# Side-chain recognition between a minibinder and a DUF4625 protein

The target is a DUF4625 domain-containing protein from a Bacteroidota bacterium, and the sequence shown may be one domain of it.

Target sequence: MHKLTLYIAGSVQLLLLLFTSSCQSDDMNFVYPVEPEILSVEVSPLQVQEFSDSLLFTISYRDGDGDIGWPEGDSLPLYIKDIRLPDADRFFISPQAPLGSQISIEGQLNVHLPNTFRLGTGSQEITRFEVWLTDRAGHQSNVVLTEEVVIYE

Starting minibinder, 94 residues: MYIRRRKGTNVVEFFNSDGDLVLTVDISDPASVEEFLREARRDPELLYRAITWLQMVVEFGEGVVDEEFLEHARELARRLMEEFKEERRRAAQQ

The two are predicted to dock like this:
């Protein structure tokens, strides 16, 4: 045991108490609810040639405590469900605010889906997409339904 | 269902909605690919998801994944699209 180590530890403990008083100021203002919210989803183009054209989803969102996205691709928190299919596609979202921050954010996600095609035999098909996301606390956003997309041969 | 590349390999992993691993394919291995094609013929959702995912890799993977993986992904995507178009042609004749 080193006497110098014990002395330094005592000094650090006193300084932490002073800083914790100053760091407990709750000046953060939650402008939005802590649950994530999708404000709009635009999909373009609205007429696509199958196997050729990609779709761009532009997703506007807000979140009261900024816990959107994950640092690694282990979680796929963004869901885009083609209504013709039983399940959604899932996508990675990187952190939209610094990890550990508790700040209200709003922003925009851009997602490409390159391979929209007809499932049946008609010369055209119409679909729509349901879009939602989950935050790191497990809250699910509202579900937004896109405009119709026409898929042609 | 969702799909991931096993880090550092040519193995593609398929998970059900519960997060269980249900299928893998080594896209550089012809025998593995043939087995995968047999599964995809029996499962329209698997076929759709695989095409979609591989096309994302093909279209957006340059500079993100190695060229060997991209080359295999292009070939598998081509074969899967051929399978889908052939099945659609057969359905149209009924």

The site consists mostly of loops, with some adjoining strand. It includes target residues E50 and F51, a region around L76, and the stretches from R84 to F91 and from H112 to T121. The binder meets it with its first strand and its second and third helices.

All structures and outcomes described here come from computational predictions of the interface, not from measurement. Each trial makes a substitution in the binder and is compared with the reference, the best design up to that point.

Trial 1. E45V alters the second helix, where the binder's glutamate rests against target P86 and lies near the like charge of target D87. The variant is predicted to bind much more tightly and becomes the reference. Valine keeps the P86 contact, and binder R49 gains contact with target D89. The likely benefit is relief of charge repulsion, with a nonpolar side chain well suited to the proline ring.

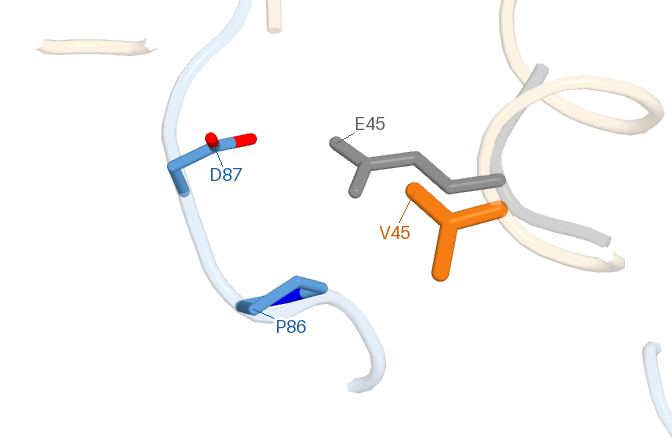
E45V beside target P86 and D87, with the old side chain in gray, the new one in orange and target residues in blue. In every panel, a dashed line is a polar contact in that particular model; the text goes by what most predictions agree on, which may be fewer bonds.

Trial 2. Y48D replaces a second-helix tyrosine that hydrogen-bonds to target R84 and lies against target L85, F117 and L119. This is expected to reduce affinity sharply, so the tyrosine stays. The model gives no reliable pose for the variant, leaving its contacts unknown. A short, charged aspartate is probably a poor substitute for a broad ring among these hydrophobic side chains.

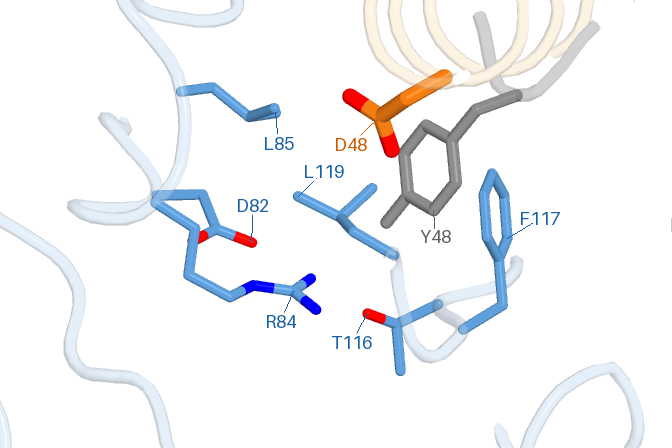
Y48D with target D82, R84, L85, T116, F117 and L119.

Trial 3. K85D changes a third-helix lysine that leans on target F51. Much weaker binding is predicted, and the reference is unchanged. Aspartate makes no consistent contact with the target, although binder Q55 gains a hydrogen bond to target N115. Lysine can lay its hydrocarbon stem against an aromatic ring, whereas aspartate presumably offers too little nonpolar surface and brings its charge too close.

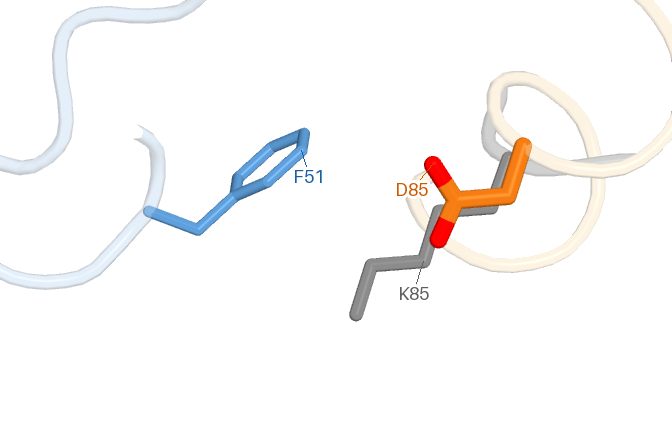
K85D and target F51.

Trial 4. In the first strand, Y2E exchanges a tyrosine that contacts target L76 and R90. The substitution is predicted to impair binding severely and is dropped. Glutamate only grazes L76, and the binder shifts. Binder R4 and R49 lose contacts with target D74 and D89 respectively, while binder Y48 and Q55 gain some along target P114 to T116. Opposite charge to R90 apparently does not make up for the missing ring.

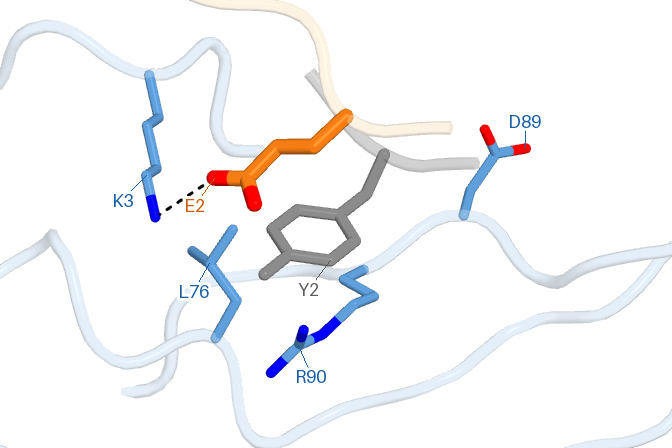
Y2E with target K3, L76, D89 and R90.

Trial 5. R49Q acts on a second-helix arginine that lies against target D89 and forms a salt bridge with it. The variant is predicted to bind far more weakly, so arginine is retained. Glutamine touches target L85 instead and the pose moves, with binder R4 leaving target D74 and binder A92 leaving target T121. A shorter, neutral amide cannot form the salt bridge, which probably helps hold the helix in place.

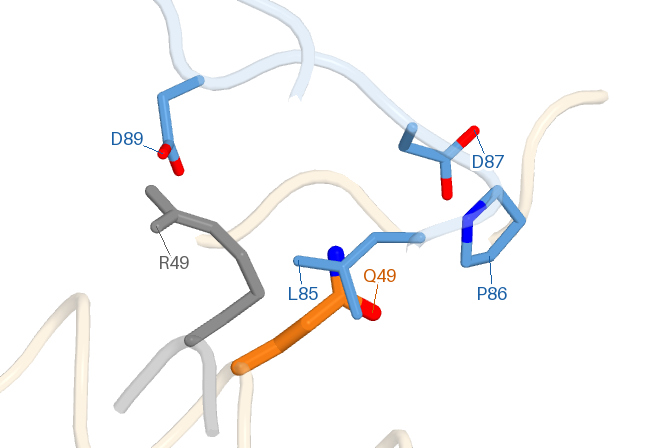
R49Q with target L85, P86, D87 and D89.

Trial 6. K85L returns to the binder lysine lying against target F51. The change is expected to enhance affinity, and the reference now carries E45V+K85L. Leucine preserves the F51 contact. Nearby, binder M81 reaches target F117 and binder R88 hydrogen-bonds to the backbone of target G120, while binder F84 loses F51 and R88 loses target T121. Taken with the aspartate variant, this suggests that F51 favors nonpolar surface and has no need of lysine's charge.

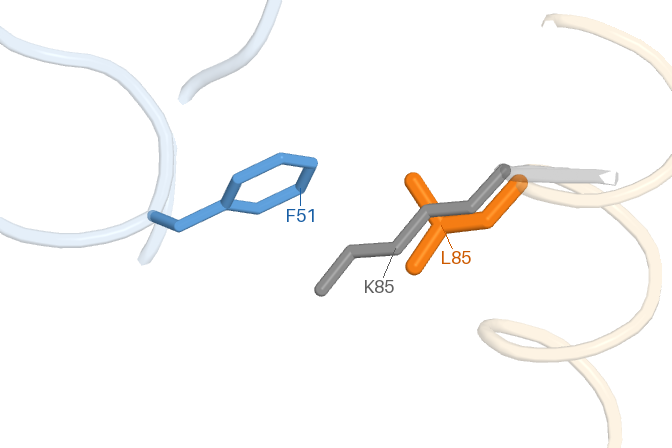
K85L and target F51.

Trial 7. T52M replaces a second-helix threonine whose only target partner is F117. Tighter binding is predicted, and M52 joins the reference. Methionine reaches target L113, N115 and T116 as well as F117, and binder Y48 gains a hydrogen bond to T116. A few contacts lapse, including that of binder F84 with target L119. The long, flexible side chain probably fills space along this loop that threonine leaves empty.

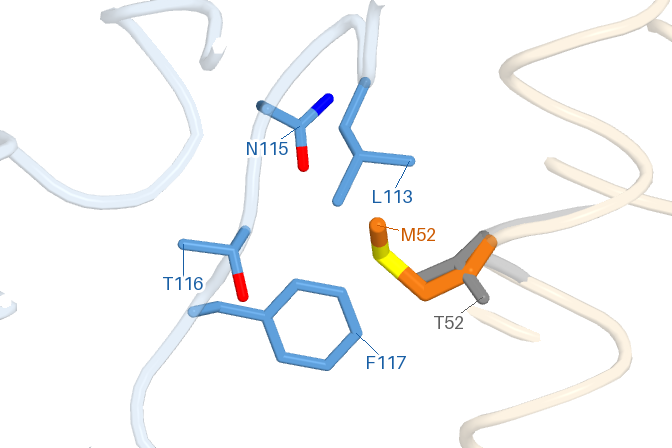
T52M with target L113, N115, T116 and F117.

Trial 8. V45E restores the original glutamate in place of the valine that touches target P86. The reversal is predicted to impair binding strongly, and valine is kept. Glutamate still meets P86 but again sits near target D87. Binder R49 loses contact with target D89, and the hydrogen bonds from binder Y48 to target T116 and binder Q55 to target N115 disappear. Charge repulsion is again the likely cause, even with L85 and M52 present in the binder.

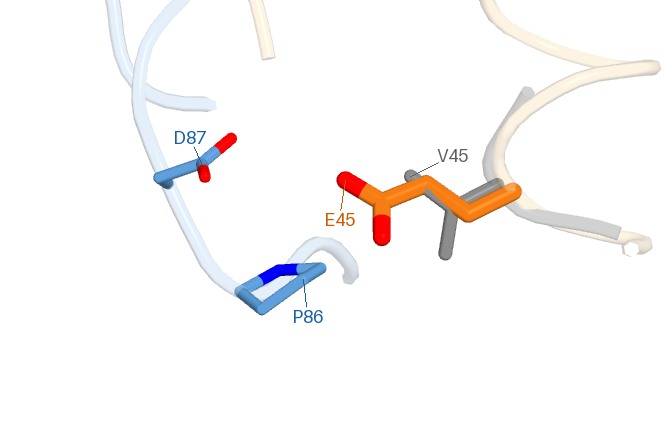
V45E with target P86 and D87.

Trial 9. M52A shortens the binder methionine that spans target L113, N115, T116 and F117. A large reduction in affinity is expected, so the reference stands. Alanine has no lasting contact with the target. The hydrogen bonds of binder Y48 to T116 and binder Q55 to N115 are also lost, as is the contact of binder M81 with F117. With threonine and alanine both behind methionine, reach seems to matter here, perhaps also for seating the neighbors.

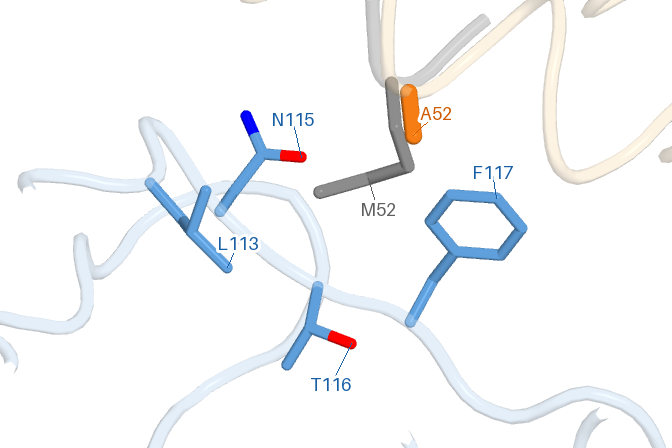
M52A with target L113, N115, T116 and F117.

Trial 10. I3L concerns a first-strand isoleucine that only brushes target L76. The variant is predicted to bind about as tightly as the reference and is not adopted. Leucine makes the same marginal contact. The two side chains match in size and hydrophobicity, and their different branching appears to matter little at the fringe of the interface.

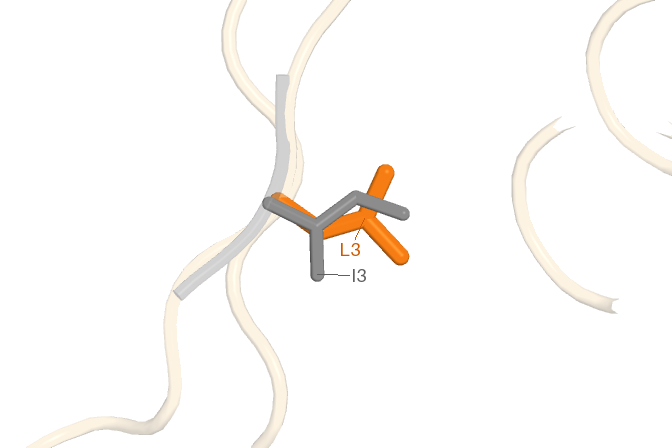
I3L, with no target residue near enough to be drawn.

Trial 11. R88T changes a third-helix arginine that forms a salt bridge with target E50 and hydrogen-bonds to the backbone of target R118, close to that residue's own positive charge. The prediction is for far weaker binding, and R88 remains. No dependable pose emerges, so the threonine's contacts cannot be described. It presumably lacks the length and charge to replace arginine's polar interactions, which seem to outweigh any repulsion from R118.

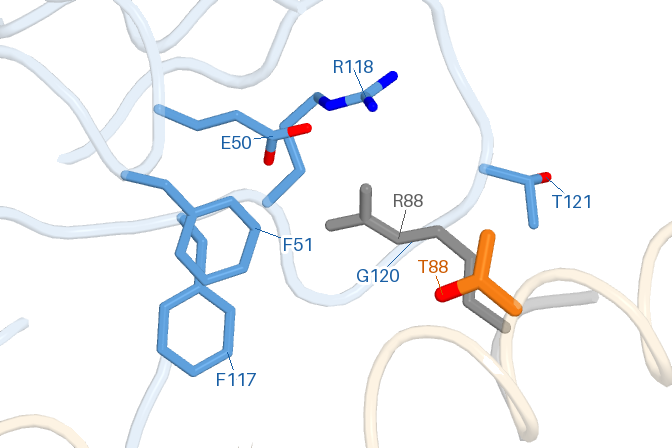
R88T with target E50, F51, F117, R118, G120 and T121.

Trial 12. I3D revisits the binder isoleucine at the edge of target L76. This substitution is expected to reduce affinity greatly and is set aside. Aspartate finds no stable partner on the target, and the pose shifts. Binder M1, R4 and S17 gain polar contacts, but binder M56, F60 and M81 lose target F91, H112 and F117 respectively. Isoleucine's slight contact does not explain so large an effect. Since leucine is tolerated, a hydrophobic residue may be needed to support the binder's own fold.

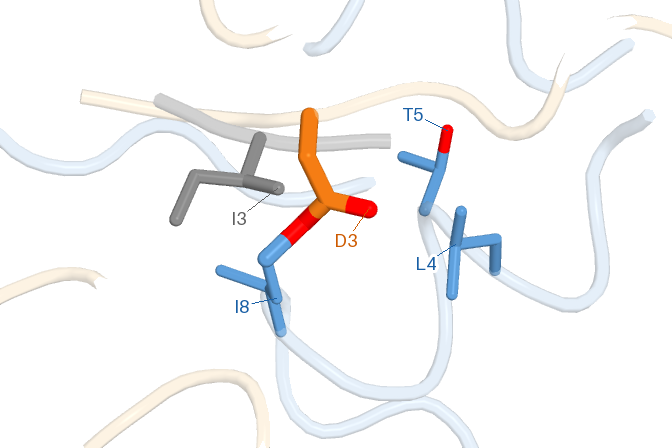
I3D with target L4, T5 and I8, the old binder laid onto the new pose.

Trial 13. Y2S replaces the binder tyrosine that lies against target L76 and R90 and, in this reference, also hydrogen-bonds to R90. The variant is predicted to bind much more weakly, leaving the reference as it is. Serine scarcely reaches R90, and binder R4 loses its hydrogen bond to the backbone of target D74. Neither serine nor glutamate stands in for tyrosine, which points to the ring's bulk and flat surface as the useful features.

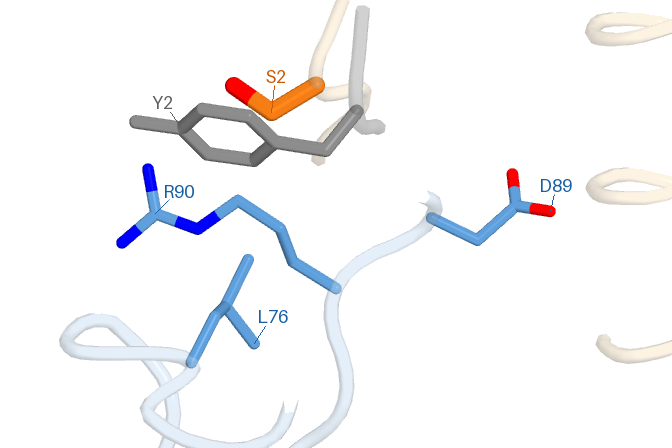
Y2S with target L76, D89 and R90.

Trial 14. R49A truncates the binder arginine, which now forms a salt bridge with target D87, hydrogen-bonds to the backbone of target D87 and A88, and touches target D89. Binding is predicted to be heavily impaired, and the substitution is discarded. Alanine makes no persistent contact with the target. Together with the glutamine variant, this suggests that the acidic segment favors a long, positively charged hydrogen-bond donor.

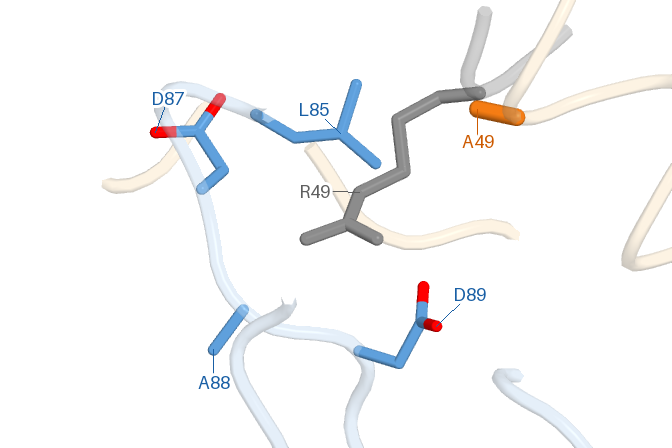
R49A with target L85, D87, A88 and D89.

Trial 15. F60W enlarges a second-helix phenylalanine that rests on target H112 and P114. Affinity is expected to stay essentially the same, and phenylalanine is kept. Tryptophan retains H112 but no longer contacts P114. The position appears to accept either aromatic ring, with the larger one bringing no net advantage.

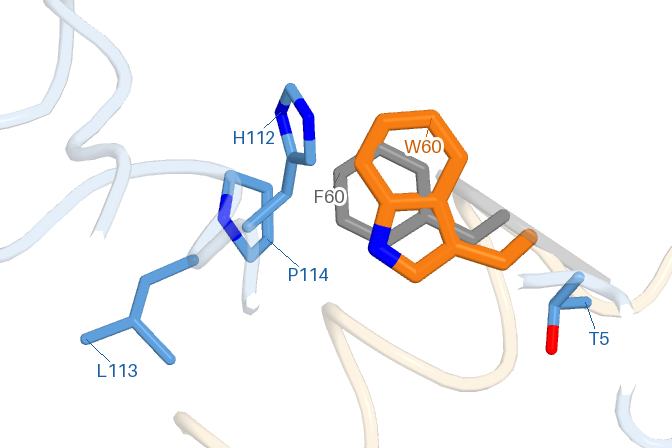
F60W with target T5, H112, L113 and P114.

Trial 16. F84L substitutes a third-helix phenylalanine that contacts target F117. The variant is predicted to bind more weakly and does not replace the reference. Leucine touches both target F51 and F117, but binder M81 loses its contact with F117. An added partner need not mean a better fit, and the larger, flat ring may fill this aromatic cluster more completely.

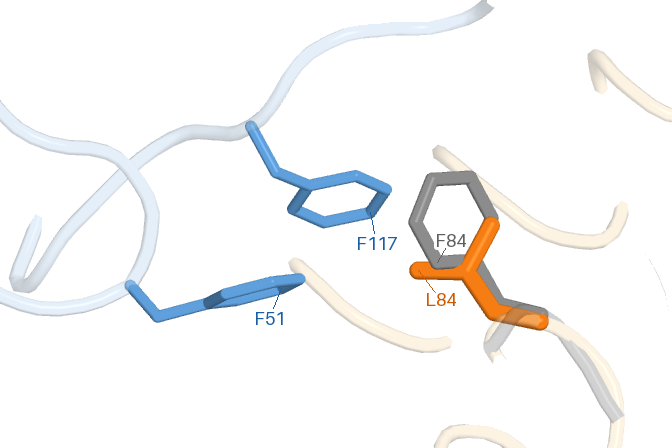
F84L with target F51 and F117, the old binder laid onto the new pose.

The best design overall is E45V+T52M+K85L. It is predicted to bind much more tightly than the starting design, and its interface is modelled with confidence.

Final sequence: MYIRRRKGTNVVEFFNSDGDLVLTVDISDPASVEEFLREARRDPVLLYRAIMWLQMVVEFGEGVVDEEFLEHARELARRLMEEFLEERRRAAQQ

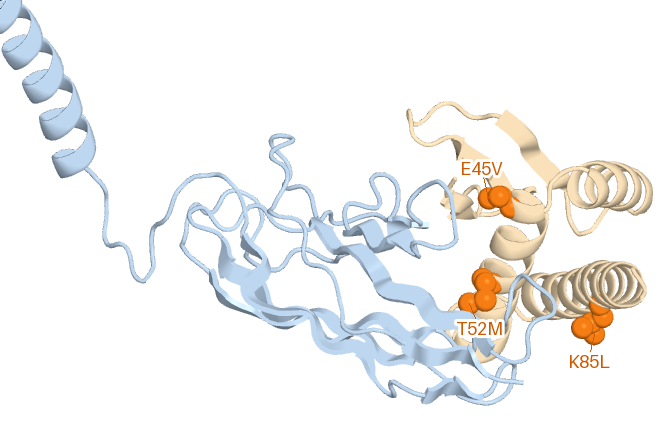
The whole final complex, with the target in pale blue, the binder in pale orange and the side chains that differ from the start as orange spheres.

Against this target, the predictions favor a hydrophobic center around target F117 and F51. It is best served by tyrosine at binder position 48, a long nonpolar side chain such as methionine at 52, phenylalanine at 84 and leucine at 85. Binder I51 and M81 also meet F117, though neither is varied here. Toward the edges, binder position 2 favors tyrosine against target L76 and R90, and position 60 accepts phenylalanine or tryptophan beside target H112.

Around this center, the predictions favor charges that complement the target: arginine at binder position 49 for target D87 and D89, arginine at 88 for target E50 and the R118 backbone, and an uncharged residue such as valine at 45 beside target P86 and D87. They disfavor acidic side chains at binder positions 2, 3, 45, 48 and 85, and shortened ones at 2, 49, 52 and 88. Binder position 3 is best left hydrophobic, even though it hardly meets the target.